User: The target is a DUF1573 domain-containing protein from Alistipes: MAAKTTRMIRTILLIAASCLAWLGAGAQQYEGAHLKFESSFHNFGSVPRWGGDLVWEFEYTNDGSAPLVIVRAQTTCSCLKVSHSKRPLAPGETAVIRVVYEPHKNEPGTFSKVIQIYSNSVSGRELITVCGNSLDTE

The starting nanobody, numbered sequentially along its chain, is: QVQLVESGGGLVQAGDSLRLSCAASGRTFDSYQMGWFRQAPGKERERVASIRTTTGKTDYADSVKGRFTISRDNAKRTLYLQMNTLKPEDTAVYYCAASSFDDDDYWGQGTQVTVSS

Predicted structure:
Amino acid sequence: MAAKTTRMIRTILLIAASCLAWLGAGAQQYEGAHLKFESSFHNFGSVPRWGGDLVWEFEYTNDGSAPLVIVRAQTTCSCLKVSHSKRPLAPGETAVIRVVYEPHKNEPGTFSKVIQIYSNSVSGRELITVCGNSLDTE
Amino acid sequence: QVQLVESGGGLVQAGDSLRLSCAASGRTFDSYQMGWFRQAPGKERERVASIRTTTGKTDYADSVKGRFTISRDNAKRTLYLQMNTLKPEDTAVYYCAASSFDDDDYWGQGTQVTVSS
């Protein structure tokens, strides 16, 4: 039966490929995808509240062994806009998460805004933070 | 609507240098990374070099490290690949590419580089 033969052949090939990959993969640090930020923190310093939007890009690497997918970025206020790639990131590759902070949409003074990054990373949810001091100037 | 246009390819001798350019034209698009890829006849397309558009951080394939240099002129929206000490195995069509936050990457049409011994 062609369907039974095809299924058995696929199963055998998948098992053999898994065994070979395990034998050859002695240098990897994480099993599965792993999200590694270069830095999870950025300070904008002192900025005028009405001086326009602030932009920062958080670089990350997939230092795991499987494709990494960012599922969502959850923010705490409407003062943040977050952009990220939705495509799988191959092991060893890098990408960025772009954060836009809009100081005029929040009260002046010192701010610290946490963004939750959900992914298939084996480390689970990751946090990135932008901070600064919004000066109440026009 | 973004167009990536490569130029600077040609026929050179082994050991020569060549500089490729890639100009982005049309409306501004949201790109975070640009790069050069190449495809030799009968082979899969491979990454040669990449550059982060904001930080300028670079990465290279092992086969070109120390010989090729990627750079970008942000004001001109032009990506460069300086190729030194060219070898016959560098013969390929070279493509400029840009990675964006949308679902697709952008690609140029390619420029031929041929290195004779």
């Amino acid at each position: 039966m062609a369907a039974k033969t095809t299924r058995m052949i696929r199963t055998i090939l998948l098992i053999a490929a898994s065994c070979l990959a395990w034998l050859g993969a002695g240098a990897q640090q994480y099993e599965g995808a792993h999200l590694k930020f270069e830095s999870s923190f950025h300070n904008f310093g002192s900025v005028p509240r009405w001086g326009g939007d602030l932009v920062w890009e958080f670089e990350y690497t997939n230092d795991g062994s499987a494709p990494l997918v960012i599922v969502r970025a959850q923010t705490t206020c409407s003062c943040l806009k977050v952009s990220h790639s939705k495509r799988p990131l191959a092991p060893g590759e890098t990408a960025v998460i772009r954060v836009v902070y809009e100081p005029h949409k929040n009260e002046p003074g010192t701010f610290s805004k946490v963004i939750q990054i959900y992914s298939n990373s084996v480390s689970g949810r990751e946090l990135i933070t932008v901070c600064g001091n919004s000066l109440d100037t026009e | 609507q973004v167009q990536l246009v490569e130029s600077g390819g040609g026929l050179v001798q082994a050991g020569d240098s060549l500089r490729l350019s890639c100009a982005a034209s049309g409306r501004t698009f949201d790109s975070y990374q640009m790069g050069w890829f190449r495809q030799a006849p009968g082979k899969e397309r491979e990454r040669v070099a990449s550059i982060r558009t904001t930080t300028g951080k670079t990465d290279y394939a092992d086969s070109v490290k120390g010989r090729f240099t990627i750079s970008r002129d942000n004001a001109k929206r032009t990506l460069y690949l300086q190729m030194n000490t060219l070898k016959p195995e560098d013969t390929a069509v070279y493509y400029c590419a840009a990675s964006s936050f949308d679902d697709d990457d952008y690609w140029g049409q390619g420029t031929q580089v041929t290195v004779s011994s």

Reply: Every structure and binding effect here comes from computational prediction, not measurement.

User: If R52P goes into the binder, is the complex more or less stable?

Reply: Far less stable, by prediction. Arg52 in CDR2 forms a salt bridge with target Glu59 and rests against Val96. With proline, no reliable binding pose emerges, plausibly because it removes the charge and constrains the backbone.

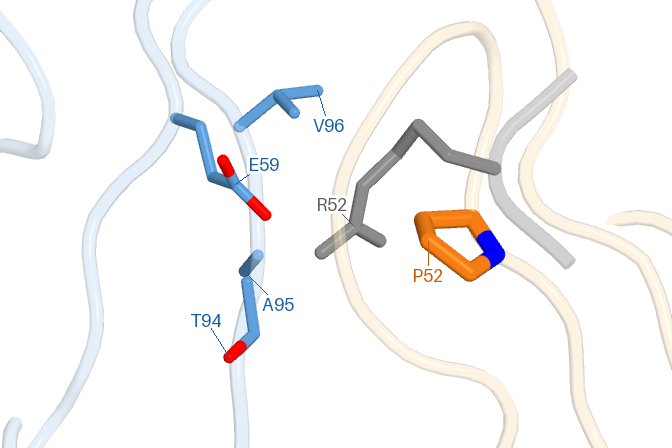
R52P near target Glu59, Thr94, Ala95 and Val96, with the old side chain gray, the new one orange and target residues blue. In every panel, a dashed line is a polar contact in that particular model; the discussion ignores those that don't recur across predictions.

User: Does T54F weaken or strengthen the association?

Reply: It is predicted to strengthen it, and becomes the parent. CDR2's Thr54 hydrogen-bonds to target Glu57, whereas phenylalanine lies across Val55, Trp56 and Glu57 in a shifted pose. Covering this strand with a ring seems worth more than the hydrogen bond.

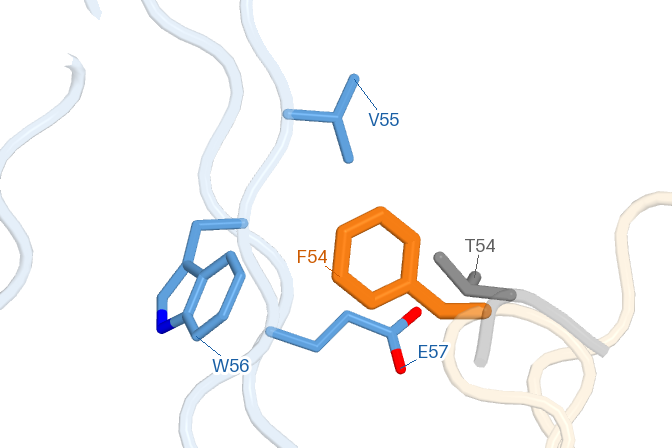
T54F beside target Val55, Trp56 and Glu57, with the old binder laid onto the new pose.

User: Would I regret ordering F54T+D104S?

Reply: Probably; predicted binding gets worse. Thr54 regains its hydrogen bond to target Glu57 but gives up Val55 and Trp56, and the pose moves. CDR3 position 104 only grazes target Arg87 either way. Binder Asp103 gains packing against target Ser85 and Arg87, apparently too little to compensate.

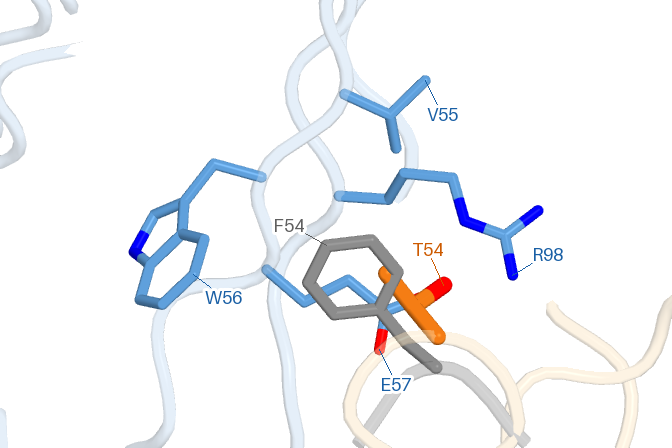
F54T beside target Val55, Trp56, Glu57 and Arg98.

User: Would K57R outcompete the parent?

Reply: Plausibly not; they look evenly matched in the predictions, so the parent stays. Lys57 in CDR2 pairs with target Glu59, and arginine reaches Glu38 too. The extra salt bridge brings no clear benefit.

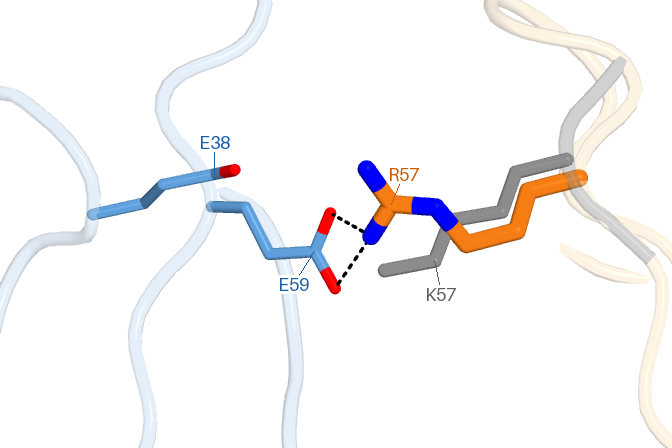
K57R near target Glu38 and Glu59.

User: With F54S, is the complex more or less stable?

Reply: Less stable, as modelled. Serine hydrogen-bonds to target Glu57 but cannot cover the strand as the ring does. The binder shifts, gaining some contacts elsewhere but losing hydrogen bonds to target Thr94 and Arg87.

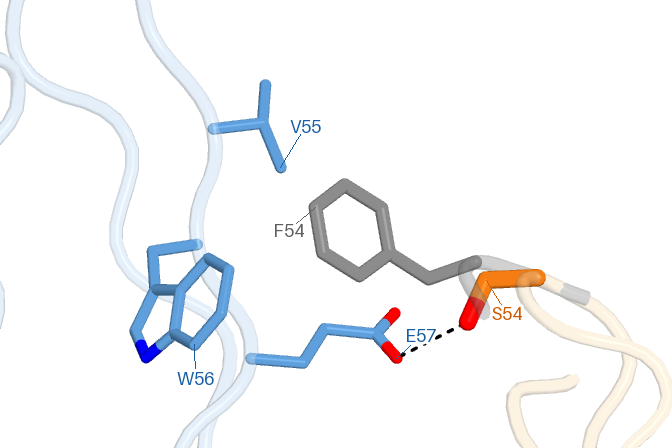
F54S beside target Val55, Trp56 and Glu57.

User: Does D103Y strengthen or weaken binding?

Reply: Neither, by prediction, so it isn't kept. CDR3's Asp103 has a backbone hydrogen bond with target Arg87; tyrosine instead leans on Lys86. Binder Phe101 and Asp105 pick up contacts with that same loop, perhaps balancing the exchange.

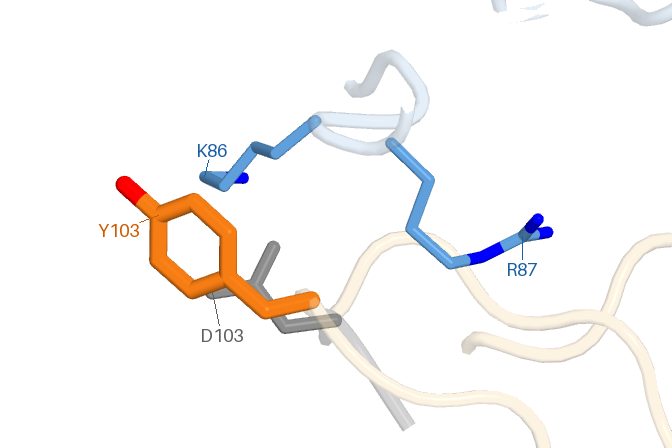
D103Y near target Lys86 and Arg87.

User: Is K57R+D104S an order I'd regret?

Reply: No, predicted binding improves, and both mutations carry forward. Arg57 bridges target Glu38 and Glu59, while Ser104 has no lasting contact. Binder Arg52 gains a hydrogen bond to target Thr94's backbone, and binder Asp103 settles against target Ser85 and Arg87. Since K57R alone is neutral, D104S appears to contribute, alone or jointly, perhaps by easing repulsion within the acidic CDR3.

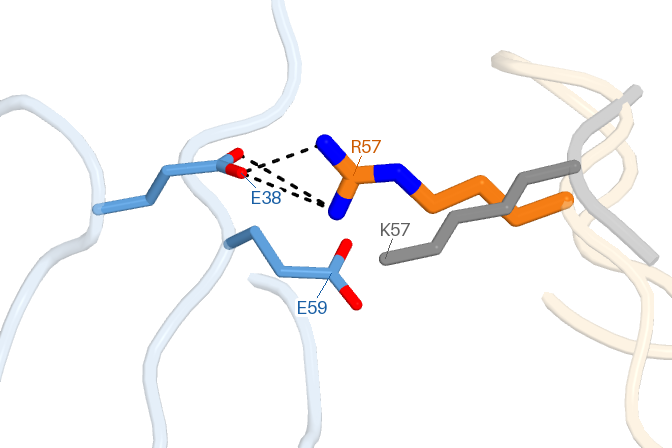
K57R beside target Glu38 and Glu59.

User: Would D103W beat the parent to the target?

Reply: No, it is expected to lose badly. Asp103 now fits against target Ser85 and Arg87, hydrogen-bonding to Ser85 and the Lys86 backbone. Tryptophan yields no dependable pose. Size alone may not explain this, since the previous parent tolerates tyrosine.

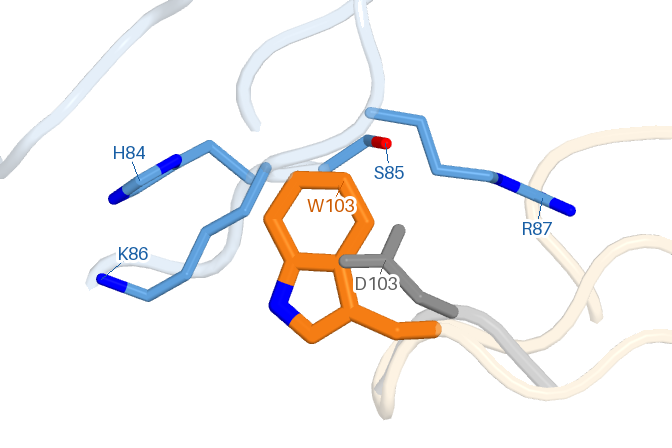
D103W laid onto the parent's pose, near target His84, Ser85, Lys86 and Arg87.

User: What does F54L+S99G do to the complex's stability?

Reply: Computed stability falls sharply, with no convincing pose. Leucine removes the flat ring covering target Val55 through Glu57. Ser99 has no persistent target contact, but glycine could loosen CDR3. Either mutation might be responsible.

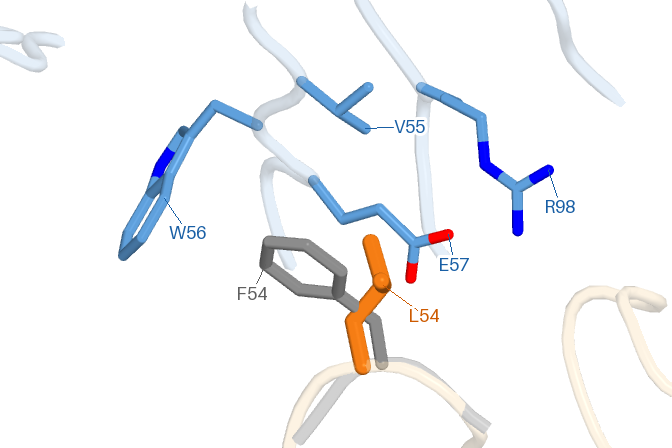
F54L laid onto the parent's pose, near target Val55, Trp56, Glu57 and Arg98.

User: Does R52S+S99E weaken or strengthen the association?

Reply: It greatly weakens the predicted association, and the candidate cannot be placed reliably. Serine is probably too short to replace Arg52's contacts with target Glu59, Thr94 and Val96, while Glu99 adds another acid to CDR3. This agrees with R52P, though the two mutations aren't separated.

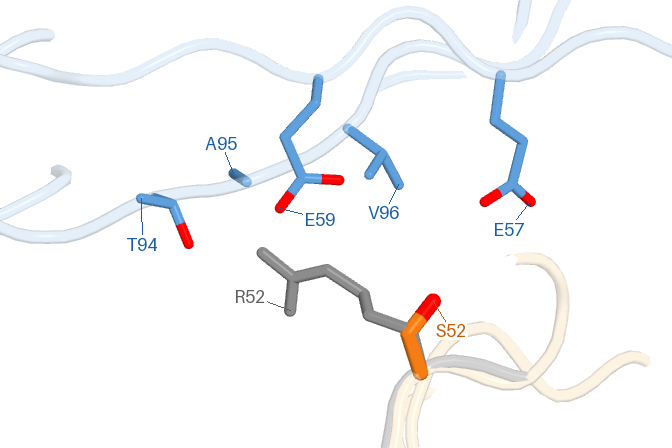
R52S laid onto the parent's pose, near target Glu59, Thr94 and Val96.

User: Would I regret S31I, binding-wise?

Reply: No, it improves modelled binding and joins the parent. CDR1 position 31 keeps its backbone hydrogen bond to target Arg98, and binder Phe29 adds another. Isoleucine makes no new contact itself, so it may act through the loop's shape.

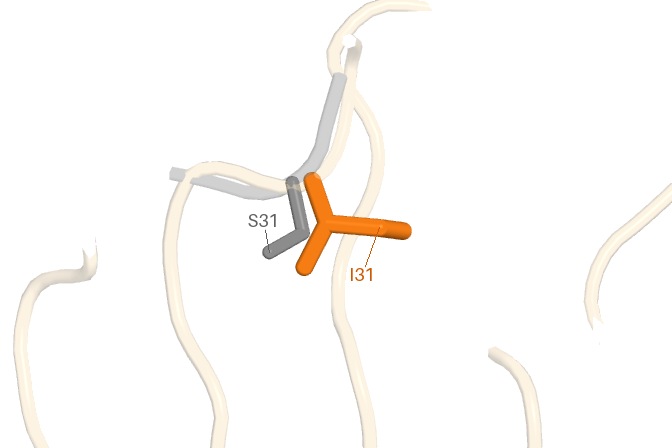
S31I, with no target residue close enough to draw.

User: Would Y32A outcompete this parent?

Reply: No, it is predicted to lose by a wide margin. Tyr32 in CDR1 rests on target Val96, which alanine doesn't reach. Binder Ile31 also loses its bond to target Arg98, and binder Phe101 leaves target His84, suggesting that the tyrosine braces its neighbours.

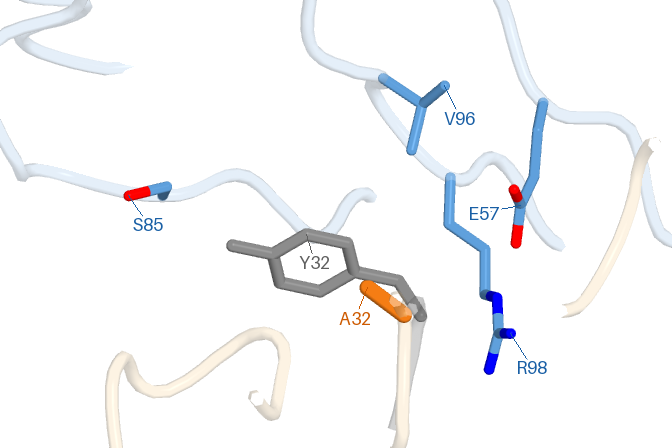
Y32A near target Glu57, Ser85, Val96 and Arg98.

User: Is the complex more or less stable with F54Y+S104F?

Reply: Much less stable in the prediction, which finds no trustworthy pose. Tyr54 adds a hydroxyl to the ring covering target Val55 through Glu57, and Phe104 puts bulk where serine only brushes target Arg87. The contacts can't tell us which is to blame.

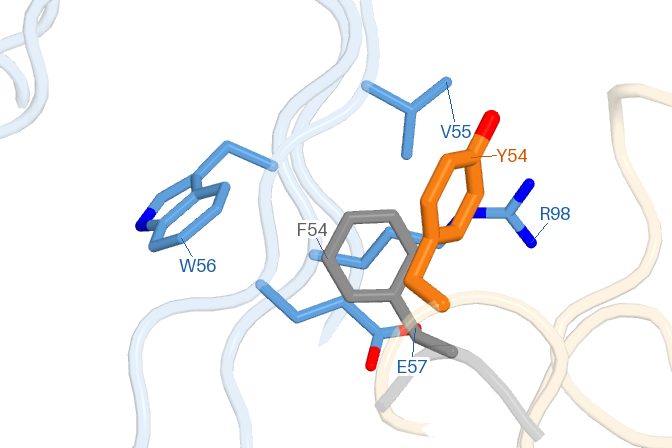
F54Y beside target Val55, Trp56, Glu57 and Arg98.

User: Does Y32G loosen or tighten the association?

Reply: It is predicted to loosen it greatly. Like alanine, glycine abandons target Val96 and costs neighbouring contacts with Arg98 and His84. The pose also moves, and binder Arg52 loses its hydrogen bond to target Thr94. The missing ring is the likely common cause.

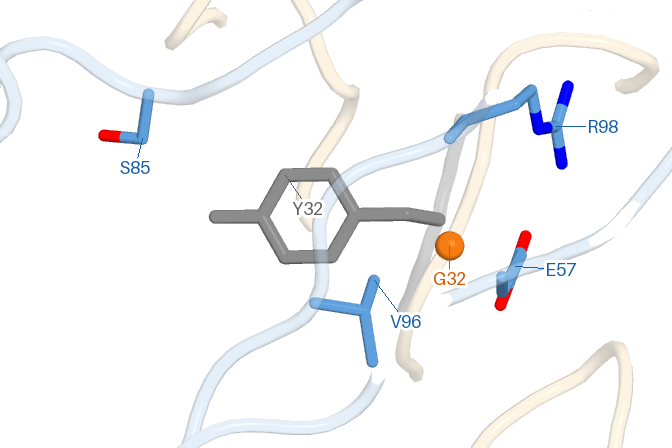
Y32G near target Glu57, Ser85, Val96 and Arg98.

User: Is F29Y+T55S something I'd regret ordering?

Reply: No, computed binding improves, and both are kept. Tyr29 in CDR1 retains the backbone hydrogen bond to target Arg98, though not phenylalanine's packing there. CDR2 position 55 has no consistent contact before or after. Binder Arg52 recovers its salt bridge to target Glu59, but neither mutation's own contacts explain the gain.

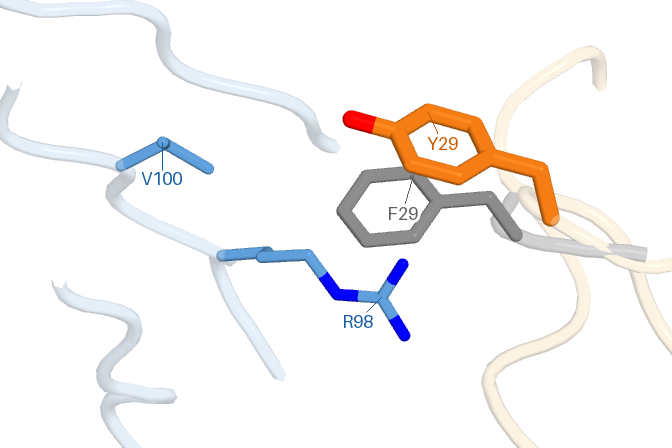
F29Y near target Arg98 and Val100.

User: Would R57N+D103E win against the parent?

Reply: No, it is expected to fall far behind. Asn57 loses the salt bridges to target Glu38 and Glu59. The longer Glu103 still pairs with target Arg87 but drops the hydrogen bonds to Ser85 and Lys86. The binder shifts and makes new contacts, while its Tyr32 and Arg52 lose theirs with target Val96, and with Glu59 and Thr94, respectively. Both mutations may contribute.

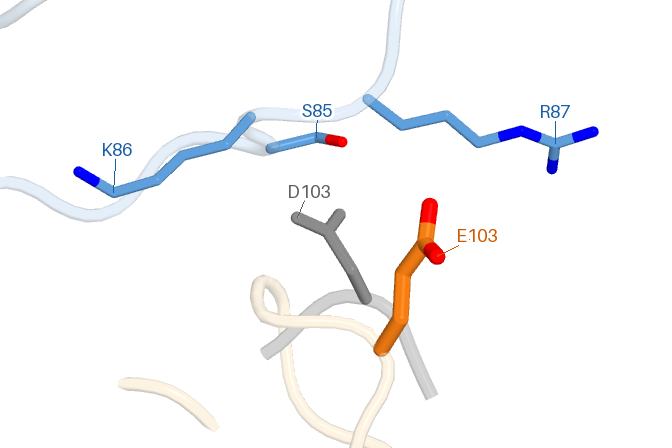
D103E near target Ser85, Lys86 and Arg87.

User: Which candidate is best overall?

Reply: The one carrying F29Y+S31I+T54F+T55S+K57R+D104S, predicted to bind far better than the start, with a confidently modelled interface: QVQLVESGGGLVQAGDSLRLSCAASGRTYDIYQMGWFRQAPGKERERVASIRTFSGRTDYADSVKGRFTISRDNAKRTLYLQMNTLKPEDTAVYYCAASSFDDSDYWGQGTQVTVSS

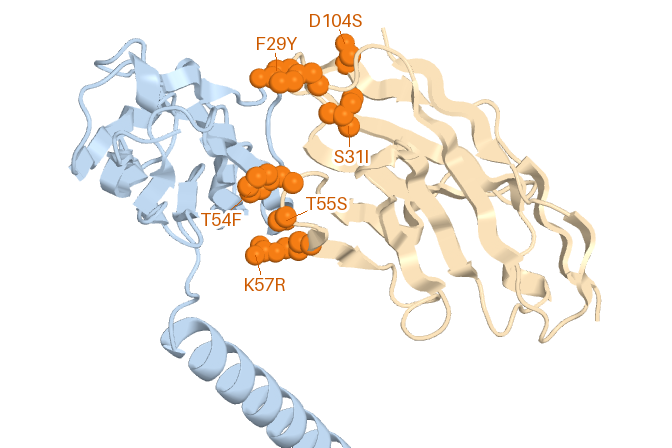
The final complex, with the target pale blue, the binder pale orange and side chains that differ from the start as orange spheres.

User: What does this target want from a binder?

Reply: The predictions favor aromatic rings over its strands: binder Phe54 across target Val55 through Glu57, and binder Tyr32 on target Val96. Binder Phe101, never varied, covers target Ser83, His84, Val96 and Arg98.

Around these they favor complementary charges, with binder Arg52 and Arg57 facing target Glu59, Arg57 also reaching target Glu38, and binder Asp103 and Asp105 facing target Arg87. Binder positions 29 and 31 hold target Arg98 through backbone hydrogen bonds, and a small, neutral serine suits position 104 alongside Arg57.

They argue against small side chains at binder positions 32 and 54, proline at 52 and tryptophan at 103. Removing the positive charge at 52 or 57, putting leucine or tyrosine at 54, or lengthening Asp103 to glutamate also looks risky, though that evidence comes mostly from paired mutations.